Target, an Fe2OG dioxygenase domain-containing protein from Pentapetalae (possibly a single domain): MGTSKHSDPAFLTILLQDEIGGLQVLHDDQWVNINPISGGLVVNIGDFLQATSNDKLKSVQHRVLTNHVGPRVSVACFFKGETSKSYGPIKELVSDENPPLYKDFSINEYHGKFFSQGLDEKSGLEHFKL

Starting design, an 89-residue minibinder: GINSFEFTIILKEDEDDVEIDYKKVKKQLKKFSNISPRAIDFVLRMLRIVRLFIRFNLKLLKKMGFKRVKISVRKIGYNHYAIDVFFLQ

Computed backbone of the complex, before any changes:
């Protein structure tokens, strides 16, 4: 079984997948296949980078299909921070012309909301938008 | 079997490199239920990438005040594993 559409509750994700593939990202309302490259890595911007960058970086929605031939092996690396610290738009990126778009949150708080809403929900960031 | 384990890397002020004990990690990986040799290889490859990421950014991480990196390795499904990397003070 593949995964449903989701974004990553992390700052950055690095994915190592085998040659079978199945990863798709949502781009301009269309699912685009991410074909594996031998020795290649997929790097995704996560929700925390989108929030702290005040939307300067965009988290991607992605999914994994199950209709590929053969078993799929993958390892995902999620870069996170201290779970009790508060995160939010970096002050250097906020101004009168670019106001903060997100309230501050902790990773613990984010994970609680993210996993309670189910995998087919909109980005977990919606709960933290101002 | 186990479904997760974790370990910590100390960011020493006088060192320009970090090390992961891959033999110890491999022993822990073999304790996961139904883990294949290919999955072990993939996890070890990702940990080598994580080590390079830390090493390449080591001066920045120290400048930001980080003293250690906690790494958690988890089974999240058949042939699917996750590595969580926490930069900690």
């Amino acid at each position: 079984m593949g995964t449903s559409k989701h974004s990553d509750p992390a700052f950055l994700t690095i994915l190592l997948q085998d040659e079978i593939g199945g990863l798709q990202v949502l781009h301009d309302d269309q699912w685009v296949n991410i074909n594996p490259i031998s020795g290649g890595l997929v790097v995704n911007i996560g929700d925390f980078l989108q929030a702290t960058s005040n939307d300067k970086l965009k988290s991607v929605q992605h999914r994994v299909l199950t209709n590929h031939v053969g078993p799929r092996v993958s390892v995902a690396c999620f870069f996170k921070g201290e779970t009790s610290k508060s995160y939010g738009p970096i002050k250097e990126l906020v101004s009168d012309e670019n106001p903060p778009l997100y309230k501050d949150f902790s990773i613990n708080e984010y994970h609680g909301k993210f996993f309670s809403q189910g995998l087919d929900e909109k980005s977990g960031l919606e709960h933290f938008k101002l | 079997g186990i479904n997760s384990f974790e370990f910590t890397i100390i960011l020493k002020e006088d060192e320009d490199d970090v090390e992961i004990d891959y033999k110890k990690v491999k022993k822990q990986l073999k304790k996961f239920s139904n883990i294949s040799p290919r999955a072990i290889d993939f996890v070890l490859r990702m940990l080598r990438i994580v080590r390079l990421f830390i090493r390449f950014n080591l001066k920045l991480l120290k400048k930001m005040g980080f003293k250690r990196v906690k790494i958690s390795v988890r089974k999240i499904g058949y042939n699917h594993y996750a590595i969580d990397v926490f930069f900690l003070q």

The site is an exposed strand of the target, Ser74 to Lys80, with a largely hydrophobic patch beside it. The binder's third strand pairs with the target strand through backbone hydrogen bonds from binder Tyr81, Ile83 and Val85. Its second helix covers the patch with Phe42, Met46, Ile49 and Phe53. At the edges, binder Arg38 and Asp84 form salt bridges with target Glu19 and Lys80, respectively.

All structures here are computed models, and the binding outcomes are predicted from them, not measured. Each variant mutates the best design so far and is compared with it.

## Variant 1: end of the third strand

With p.Phe86Asp/p.Phe87Arg, computed binding is essentially unchanged. Binder Phe86 loses its packing against target Lys80 and Thr83, and Phe87 its contact with target Phe79. The charged replacements only graze the surface, so these rings appear dispensable.

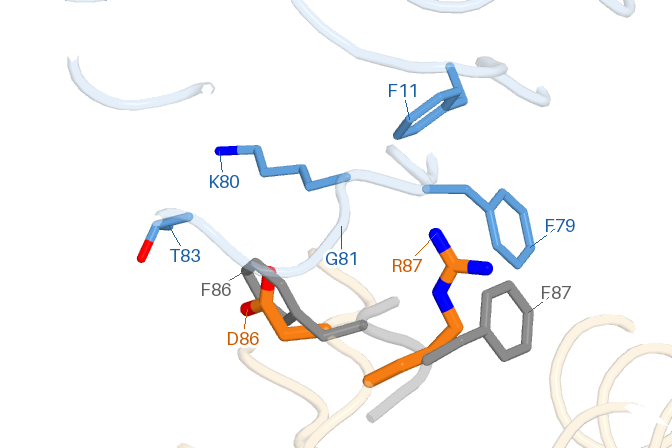
Binder p.Phe86Asp/p.Phe87Arg near target Phe79, Lys80 and Thr83, with old side chains gray, new ones orange and target residues blue. These views use one predicted model apiece and draw its polar contacts as dashes; some don't hold up in repeat predictions, and the text doesn't count them.

## Variant 2: lysines in the helix

The p.Phe42Lys/p.Met46Lys variant is expected to be a weaker binder. Binder Met46 lies against target Ile14, Leu15, Leu16, Val75 and Cys77, and lysine keeps only the last three. Lys42 holds only target Val73, and the binder's Arg38 salt bridge disappears. Placing charges on a hydrophobic patch probably costs more in lost hydration than the remaining packing repays.

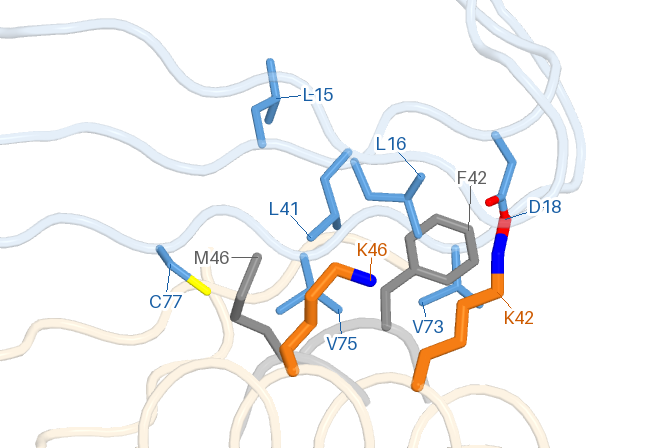
Binder p.Phe42Lys/p.Met46Lys beside target Leu16, Val73, Val75 and Cys77.

## Variant 3: position 43

Predicted affinity holds steady with p.Val43Ile. Valine and isoleucine both just brush target Val75, so the extra carbon adds no real packing.

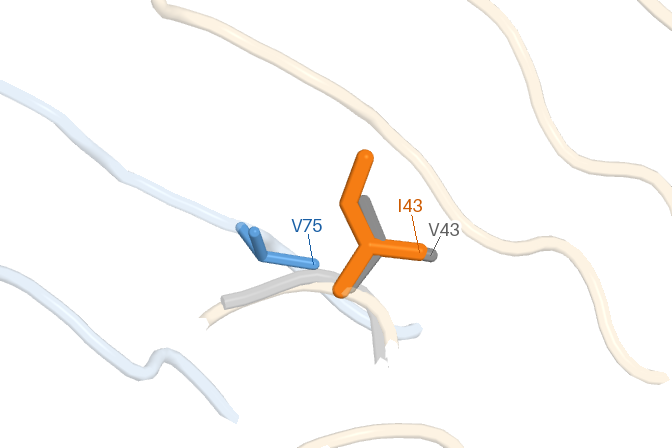
Binder p.Val43Ile next to target Val75.

## Variant 4: second and third strands

Computed binding goes down with p.Arg74Met/p.Val85Glu. Binder Val85 normally packs against target Phe79 and hydrogen-bonds to the backbone of Phe78 and Lys80, whereas Glu85 makes no stable contact. The binder docks differently: its position 74, formerly a positive charge near target Lys80, now pairs with the backbone of target Ser74. A carboxylate facing Phe79 may disfavor the original pairing, though neither mutation is tested alone.

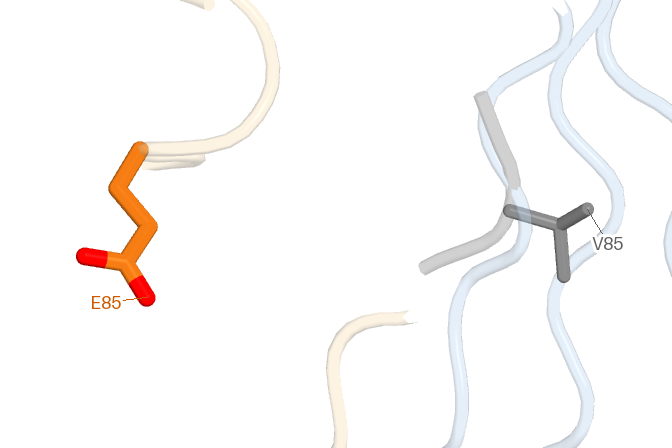
Binder p.Val85Glu, with the old binder laid onto the new pose and no target residue close enough to draw.

## Variant 5: opposite edges

The p.Arg38Val/p.Phe86Ile pair leaves predicted binding about level. Binder Val38 still touches target Val73 but cannot form the salt bridge with Glu19, and Ile86 rests on target Gly81 instead of Lys80 and Thr83. The bridge seems to contribute little, as is common for exposed ion pairs.

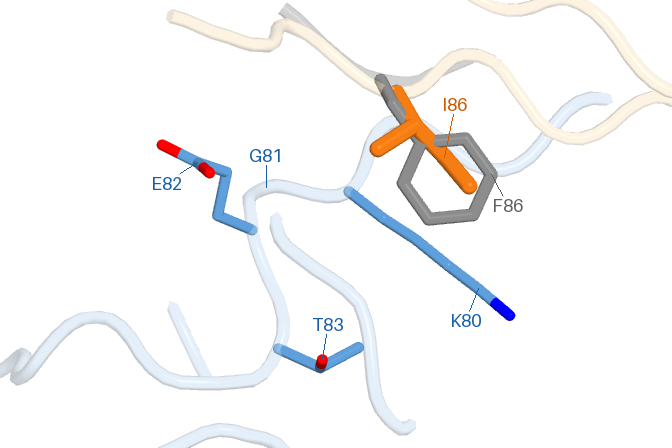
Binder p.Phe86Ile near target Lys80, Gly81 and Thr83.

## Variant 6: positions 45 and 84

No appreciable change in affinity is expected from p.Arg45Ala/p.Asp84Glu. Alanine gives up most of binder Arg45's contact with target Leu16. The longer Glu84 keeps the salt bridge to target Lys80 and adds packing on Phe78. Either both effects are small or they cancel.

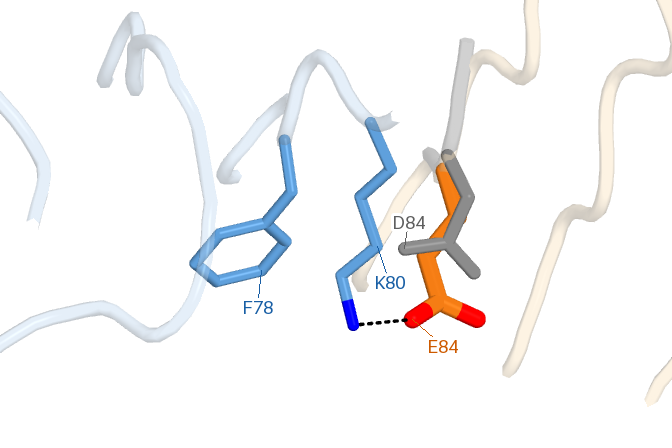
Binder p.Asp84Glu beside target Phe78 and Lys80.

## Variant 7: helix and C-terminus

Computed binding stays put with p.Phe42Met/p.Gln89Leu. Binder Met42 covers target Leu16, Gln17 and Val73 as the ring did, though not Asp18. Leu89 loses glutamine's hydrogen bond with target Glu82, and the binder's Arg38 salt bridge also drops out. A flexible hydrophobic chain appears able to stand in for phenylalanine.

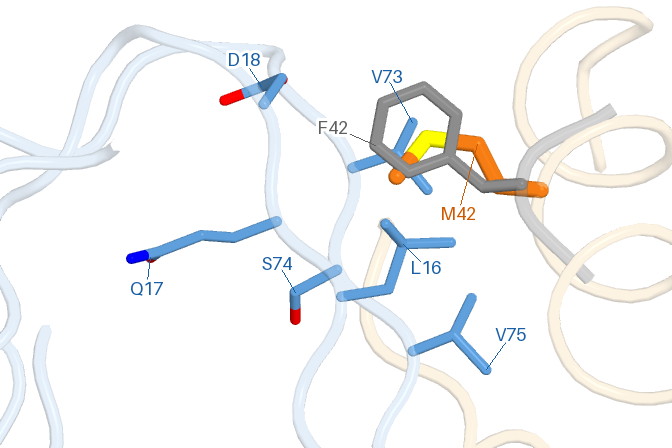
Binder p.Phe42Met against target Leu16, Gln17, Asp18 and Val73.

## Variant 8: lysine at 42

By itself, p.Phe42Lys is predicted to bind about as well as the starting design. Binder Lys42 packs on target Leu16, Asp18 and Val73, losing only Gln17. This position borders polar residues, which may accommodate the charge. The result points to p.Met46Lys as the damaging mutation in variant 2, at least alongside Lys42.

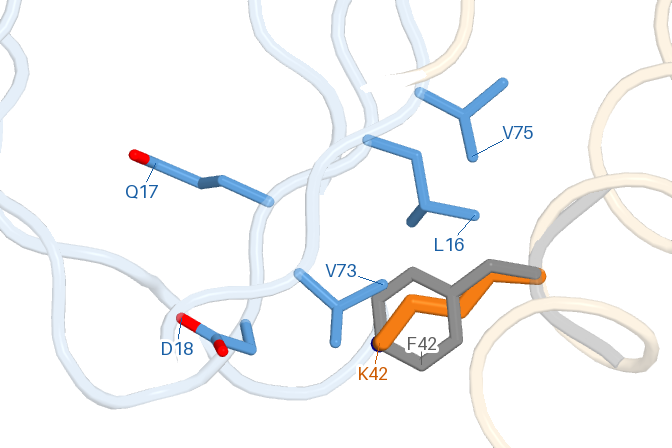
Binder p.Phe42Lys against target Leu16, Asp18 and Val73.

## Variant 9: tyrosine at 86

The p.Phe86Tyr mutation makes little difference to predicted affinity. The binder's ring still rests on target Lys80 and Thr83, and the added hydroxyl finds no hydrogen-bond partner on the target.

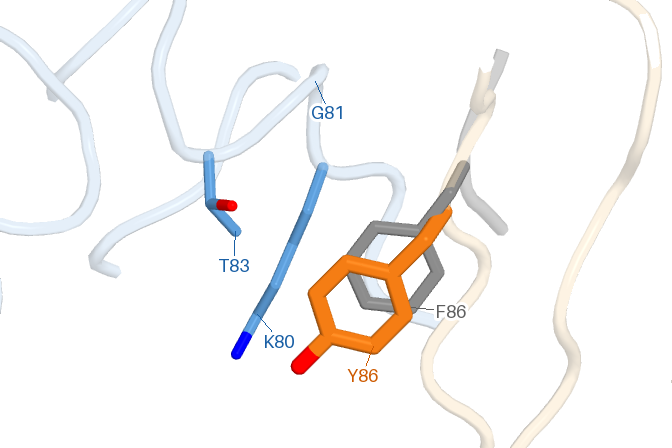
Binder p.Phe86Tyr near target Lys80 and Thr83.

## Variant 10: lysines at 38 and 46

Predicted affinity falls sharply with p.Arg38Lys/p.Met46Lys. The model no longer places the binder reliably, so the new contacts cannot be read. Lysine preserves the charge at binder position 38, where even valine is tolerated, making a charge in place of the well-packed Met46 the likelier cause. Why the loss exceeds that of variant 2 is unclear.

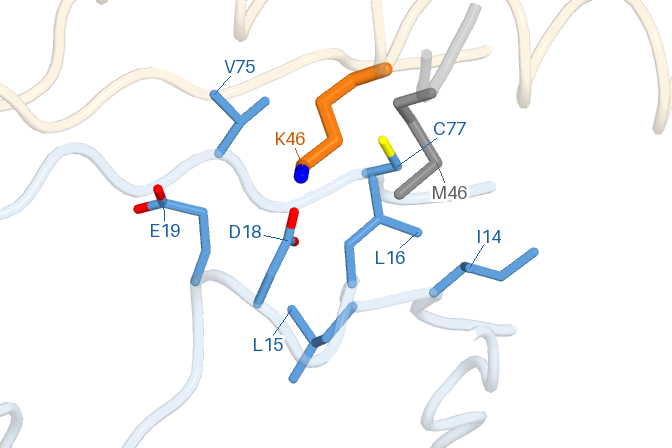
Binder p.Met46Lys with target Ile14, Leu15, Leu16, Val75 and Cys77.

## Variant 11: the strand's outer face

Predicted binding is comparable with p.Ala82Leu/p.Asp84Asn. Binder Leu82 reaches target Ala76 as well as Phe78, while neutral Asn84 gives up the salt bridge to target Lys80. Binder Phe87 gains backbone hydrogen bonds to target Lys80 and Glu82, but Arg38 and Arg45 lose contacts. These gains and losses may offset each other.

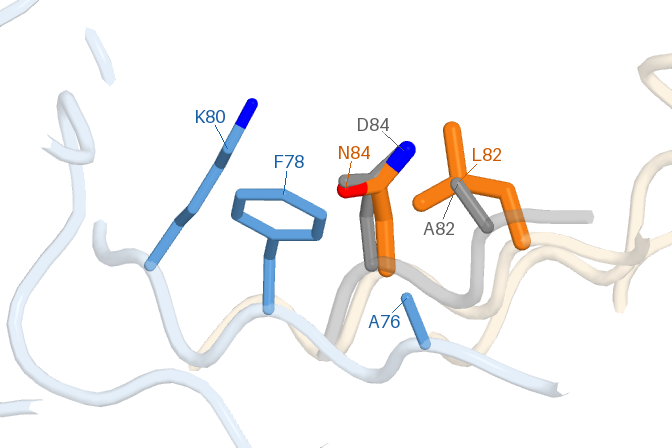
Binder p.Ala82Leu/p.Asp84Asn over target Ala76, Phe78 and Lys80.

## Variant 12: hydrophobic residues of the helix

The p.Met46Phe/p.Phe53Ile pair is expected to reduce affinity. Binder Phe46 keeps methionine's partners and adds target Ala76, and Ile53 still meets target Phe79. However, binder Phe42 loses target Gln17, and binder Arg45 loses target Leu16. A rigid ring at 46 may shift the helix, or the smaller residue at 53 may fit less well.

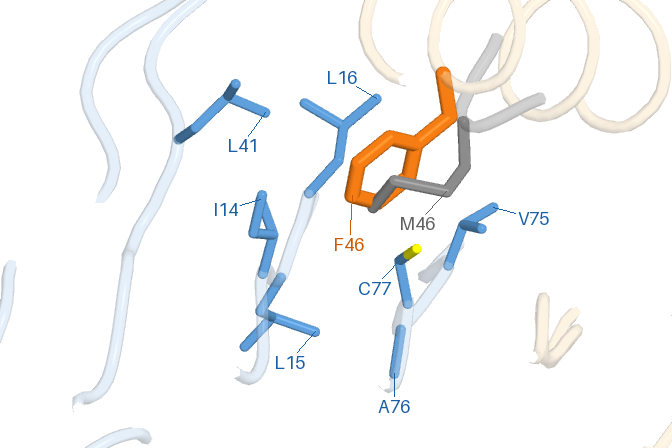
Binder p.Met46Phe among target Ile14, Leu16, Val75, Ala76 and Cys77.

## Variant 13: positions 42 and 45

Computed binding goes up with p.Phe42Tyr/p.Arg45Glu, and this becomes the best design so far. Binder Tyr42 packs on target Leu16, Asp18 and Val73, no longer on Gln17, while Glu45 touches target Leu16 as arginine did. No new contact accounts for the gain. The hydroxyl may suit the patch's polar border, or glutamate may ease repulsion within the arginine-rich helix, but the two mutations cannot be separated.

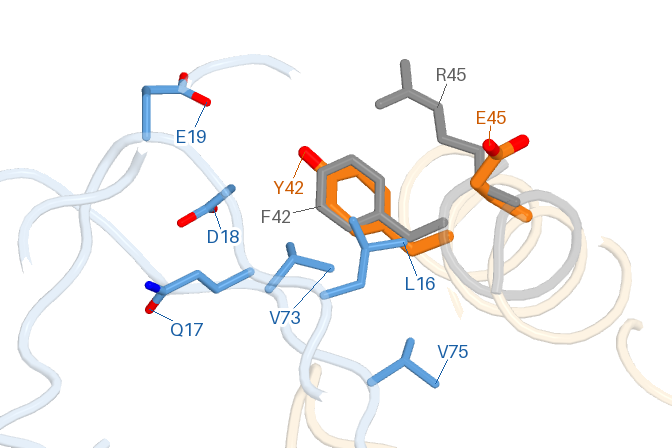
Binder p.Phe42Tyr/p.Arg45Glu near target Leu16, Gln17, Asp18 and Val73.

## Variant 14: a binder loop

Added to Tyr42 and Glu45, p.Phe66Met is predicted to boost binding and is carried forward too. Binder Phe66 scarcely reaches target Glu82, whereas methionine packs against it, perhaps because an unbranched chain adapts more readily than a ring. The predicted gain comes despite loss of the salt bridge between binder Asp84 and target Lys80.

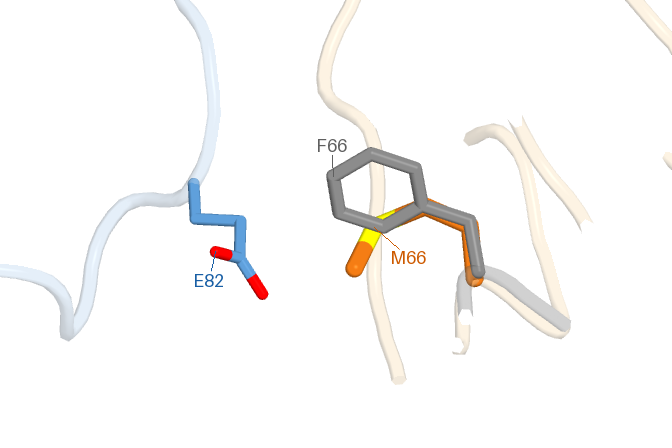
Binder p.Phe66Met next to target Glu82.

## Variant 15: both ends of the pairing

Predicted affinity hardly moves with p.Asn79Tyr/p.Val85Leu. Binder Tyr79 packs on target Pro71 and Arg72 in place of Val73. Leu85 adds target Cys77 to its Phe79 contact, while binder Val50 loses Cys77. Both mutated positions keep their backbone hydrogen bonds, so the larger side chains seem mostly to redistribute packing.

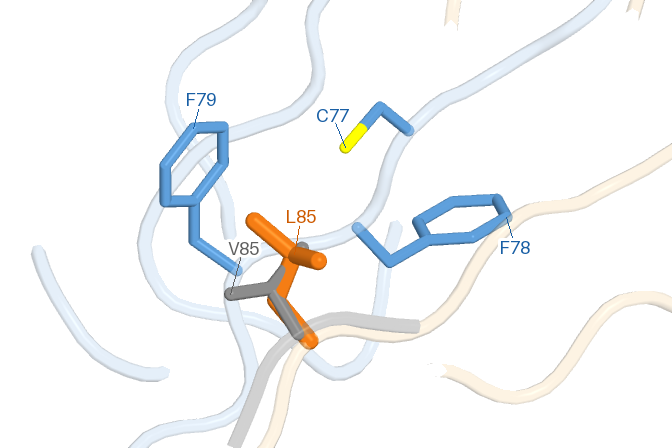
Binder p.Val85Leu beside target Cys77, Phe78 and Phe79.

## Variant 16: tryptophan at 42

The p.Tyr42Trp mutation is predicted to diminish binding. Binder Trp42 keeps tyrosine's partners and adds target Gln17, and the binder's Asp84 salt bridge returns, so lost contacts are not the explanation. The indole may be too bulky, or tyrosine's hydroxyl may be missed. Because this mutation comes alone, it shows a predicted preference for tyrosine over tryptophan.

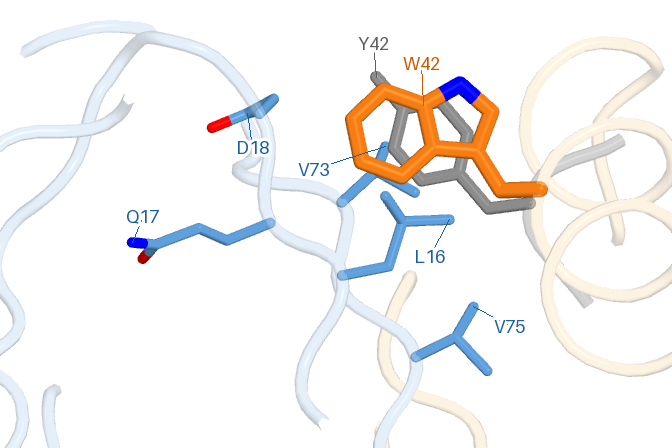
Binder p.Tyr42Trp against target Leu16, Gln17, Asp18 and Val73.

## Variant 17: positions 42 and 80

With p.Tyr42Met/p.His80Phe, the design is expected to be a weaker binder. Binder Met42 still covers target Leu16, Asp18 and Val73, and adds Gln17. Phe80 cannot make histidine's hydrogen bond to target Ser74 and only skims the surface, although binder Asn79 gains a bond to the backbone of target Arg72. Methionine matches phenylalanine in variant 7 but may fall short of tyrosine, so either mutation could be responsible.

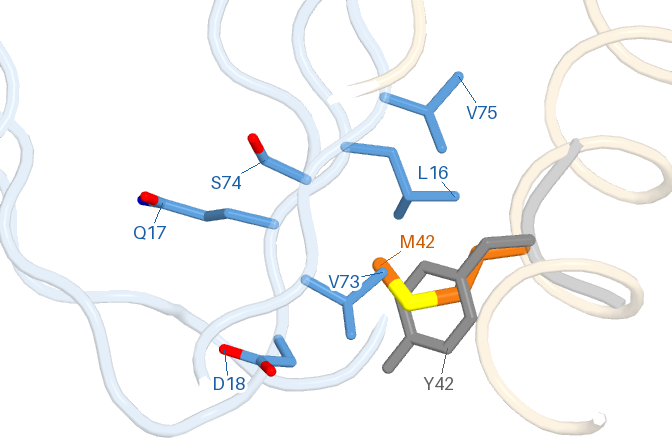
Binder p.Tyr42Met near target Leu16, Gln17, Asp18 and Val73.

## Variant 18: tryptophan at 74, alanine at 85

Computed binding is much the same with p.Arg74Trp/p.Val85Ala. Binder Trp74 makes no lasting target contact, and arginine had little. Ala85 loses packing on target Phe79 but keeps its backbone bonds to Phe78 and Lys80, and binder Phe87 adds one to Lys80. Alongside variants 4 and 15, this suggests that position 85 needs intact pairing and a nonpolar side chain more than a particular size.

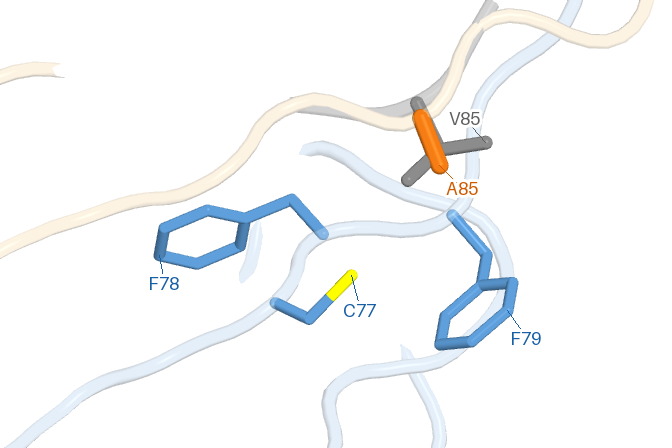
Binder p.Val85Ala beside target Cys77, Phe78 and Phe79.

## Variant 19: acids in the third strand

The p.Tyr81Glu/p.Phe86Asp pair is expected to enhance affinity, and both mutations are kept. Binder Glu81 retains the backbone bonds to target Ser74 and Ala76. Asp86 packs on target Lys80 and hydrogen-bonds to the backbone of Gly81, giving up Thr83. Binder Asp84 regains its salt bridge, and Leu88 now meets target Glu82. Negative charge near target Lys80 plausibly helps, but Asp86 brings no predicted gain in variant 1, so its value may depend on context, or Glu81 may be responsible.

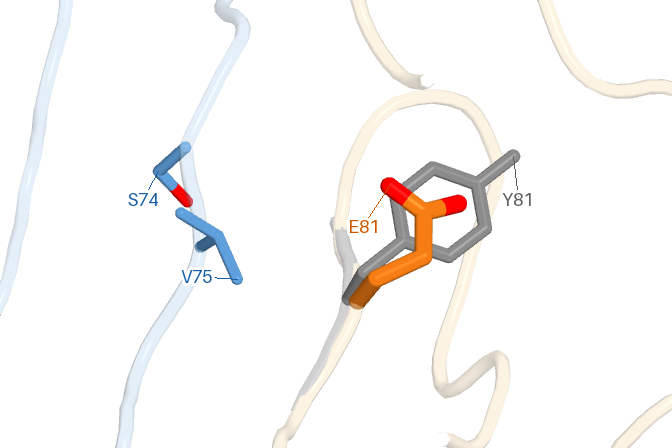
Binder p.Tyr81Glu near target Ser74 and Val75.

## What the predictions favor

The best design overall is variant 19, carrying p.Phe42Tyr/p.Arg45Glu/p.Phe66Met/p.Tyr81Glu/p.Phe86Asp, and it is predicted to bind far more strongly than the starting design.

Its sequence: GINSFEFTIILKEDEDDVEIDYKKVKKQLKKFSNISPRAIDYVLEMLRIVRLFIRFNLKLLKKMGMKRVKISVRKIGYNHEAIDVDFLQ

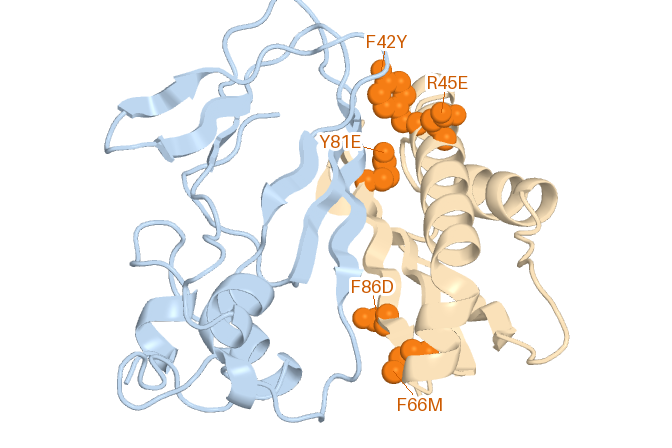
The whole final complex, with the target pale blue, the binder pale orange and side chains that differ from the start as orange spheres.

The predictions favor a strand paired with target Ser74 to Lys80, backed by a helix over the hydrophobic patch. Binder positions 79, 81, 83 and 85 supply the backbone hydrogen bonds. Ile83, never varied, packs on target Val75 and Cys77. Position 85 accepts alanine, valine or leucine, and histidine is the safer choice at 80 for its bond to target Ser74.

In the helix, the models favor flexible, nonpolar Met46 at the center, with Ile49 on target Leu41 and Phe53 on target Phe79. Position 42 tolerates several side chains but does best as tyrosine, introduced together with Glu45. Toward target Lys80 to Glu82, the favored binder residues are Met66, Asp84 and Asp86, the last accompanied by Glu81 farther along the strand. The salt bridges from binder positions 38 and 84 appear optional.

The predictions argue against lysine at binder position 46 and tryptophan at 42. Less certainly, since each comes with a second mutation, they disfavor phenylalanine at 46 or 80, isoleucine at 53 and glutamate at 85. Extra bulk rarely pays in these models, which favor a well-fitted nonpolar center, unbroken strand pairing and charges kept to the rim.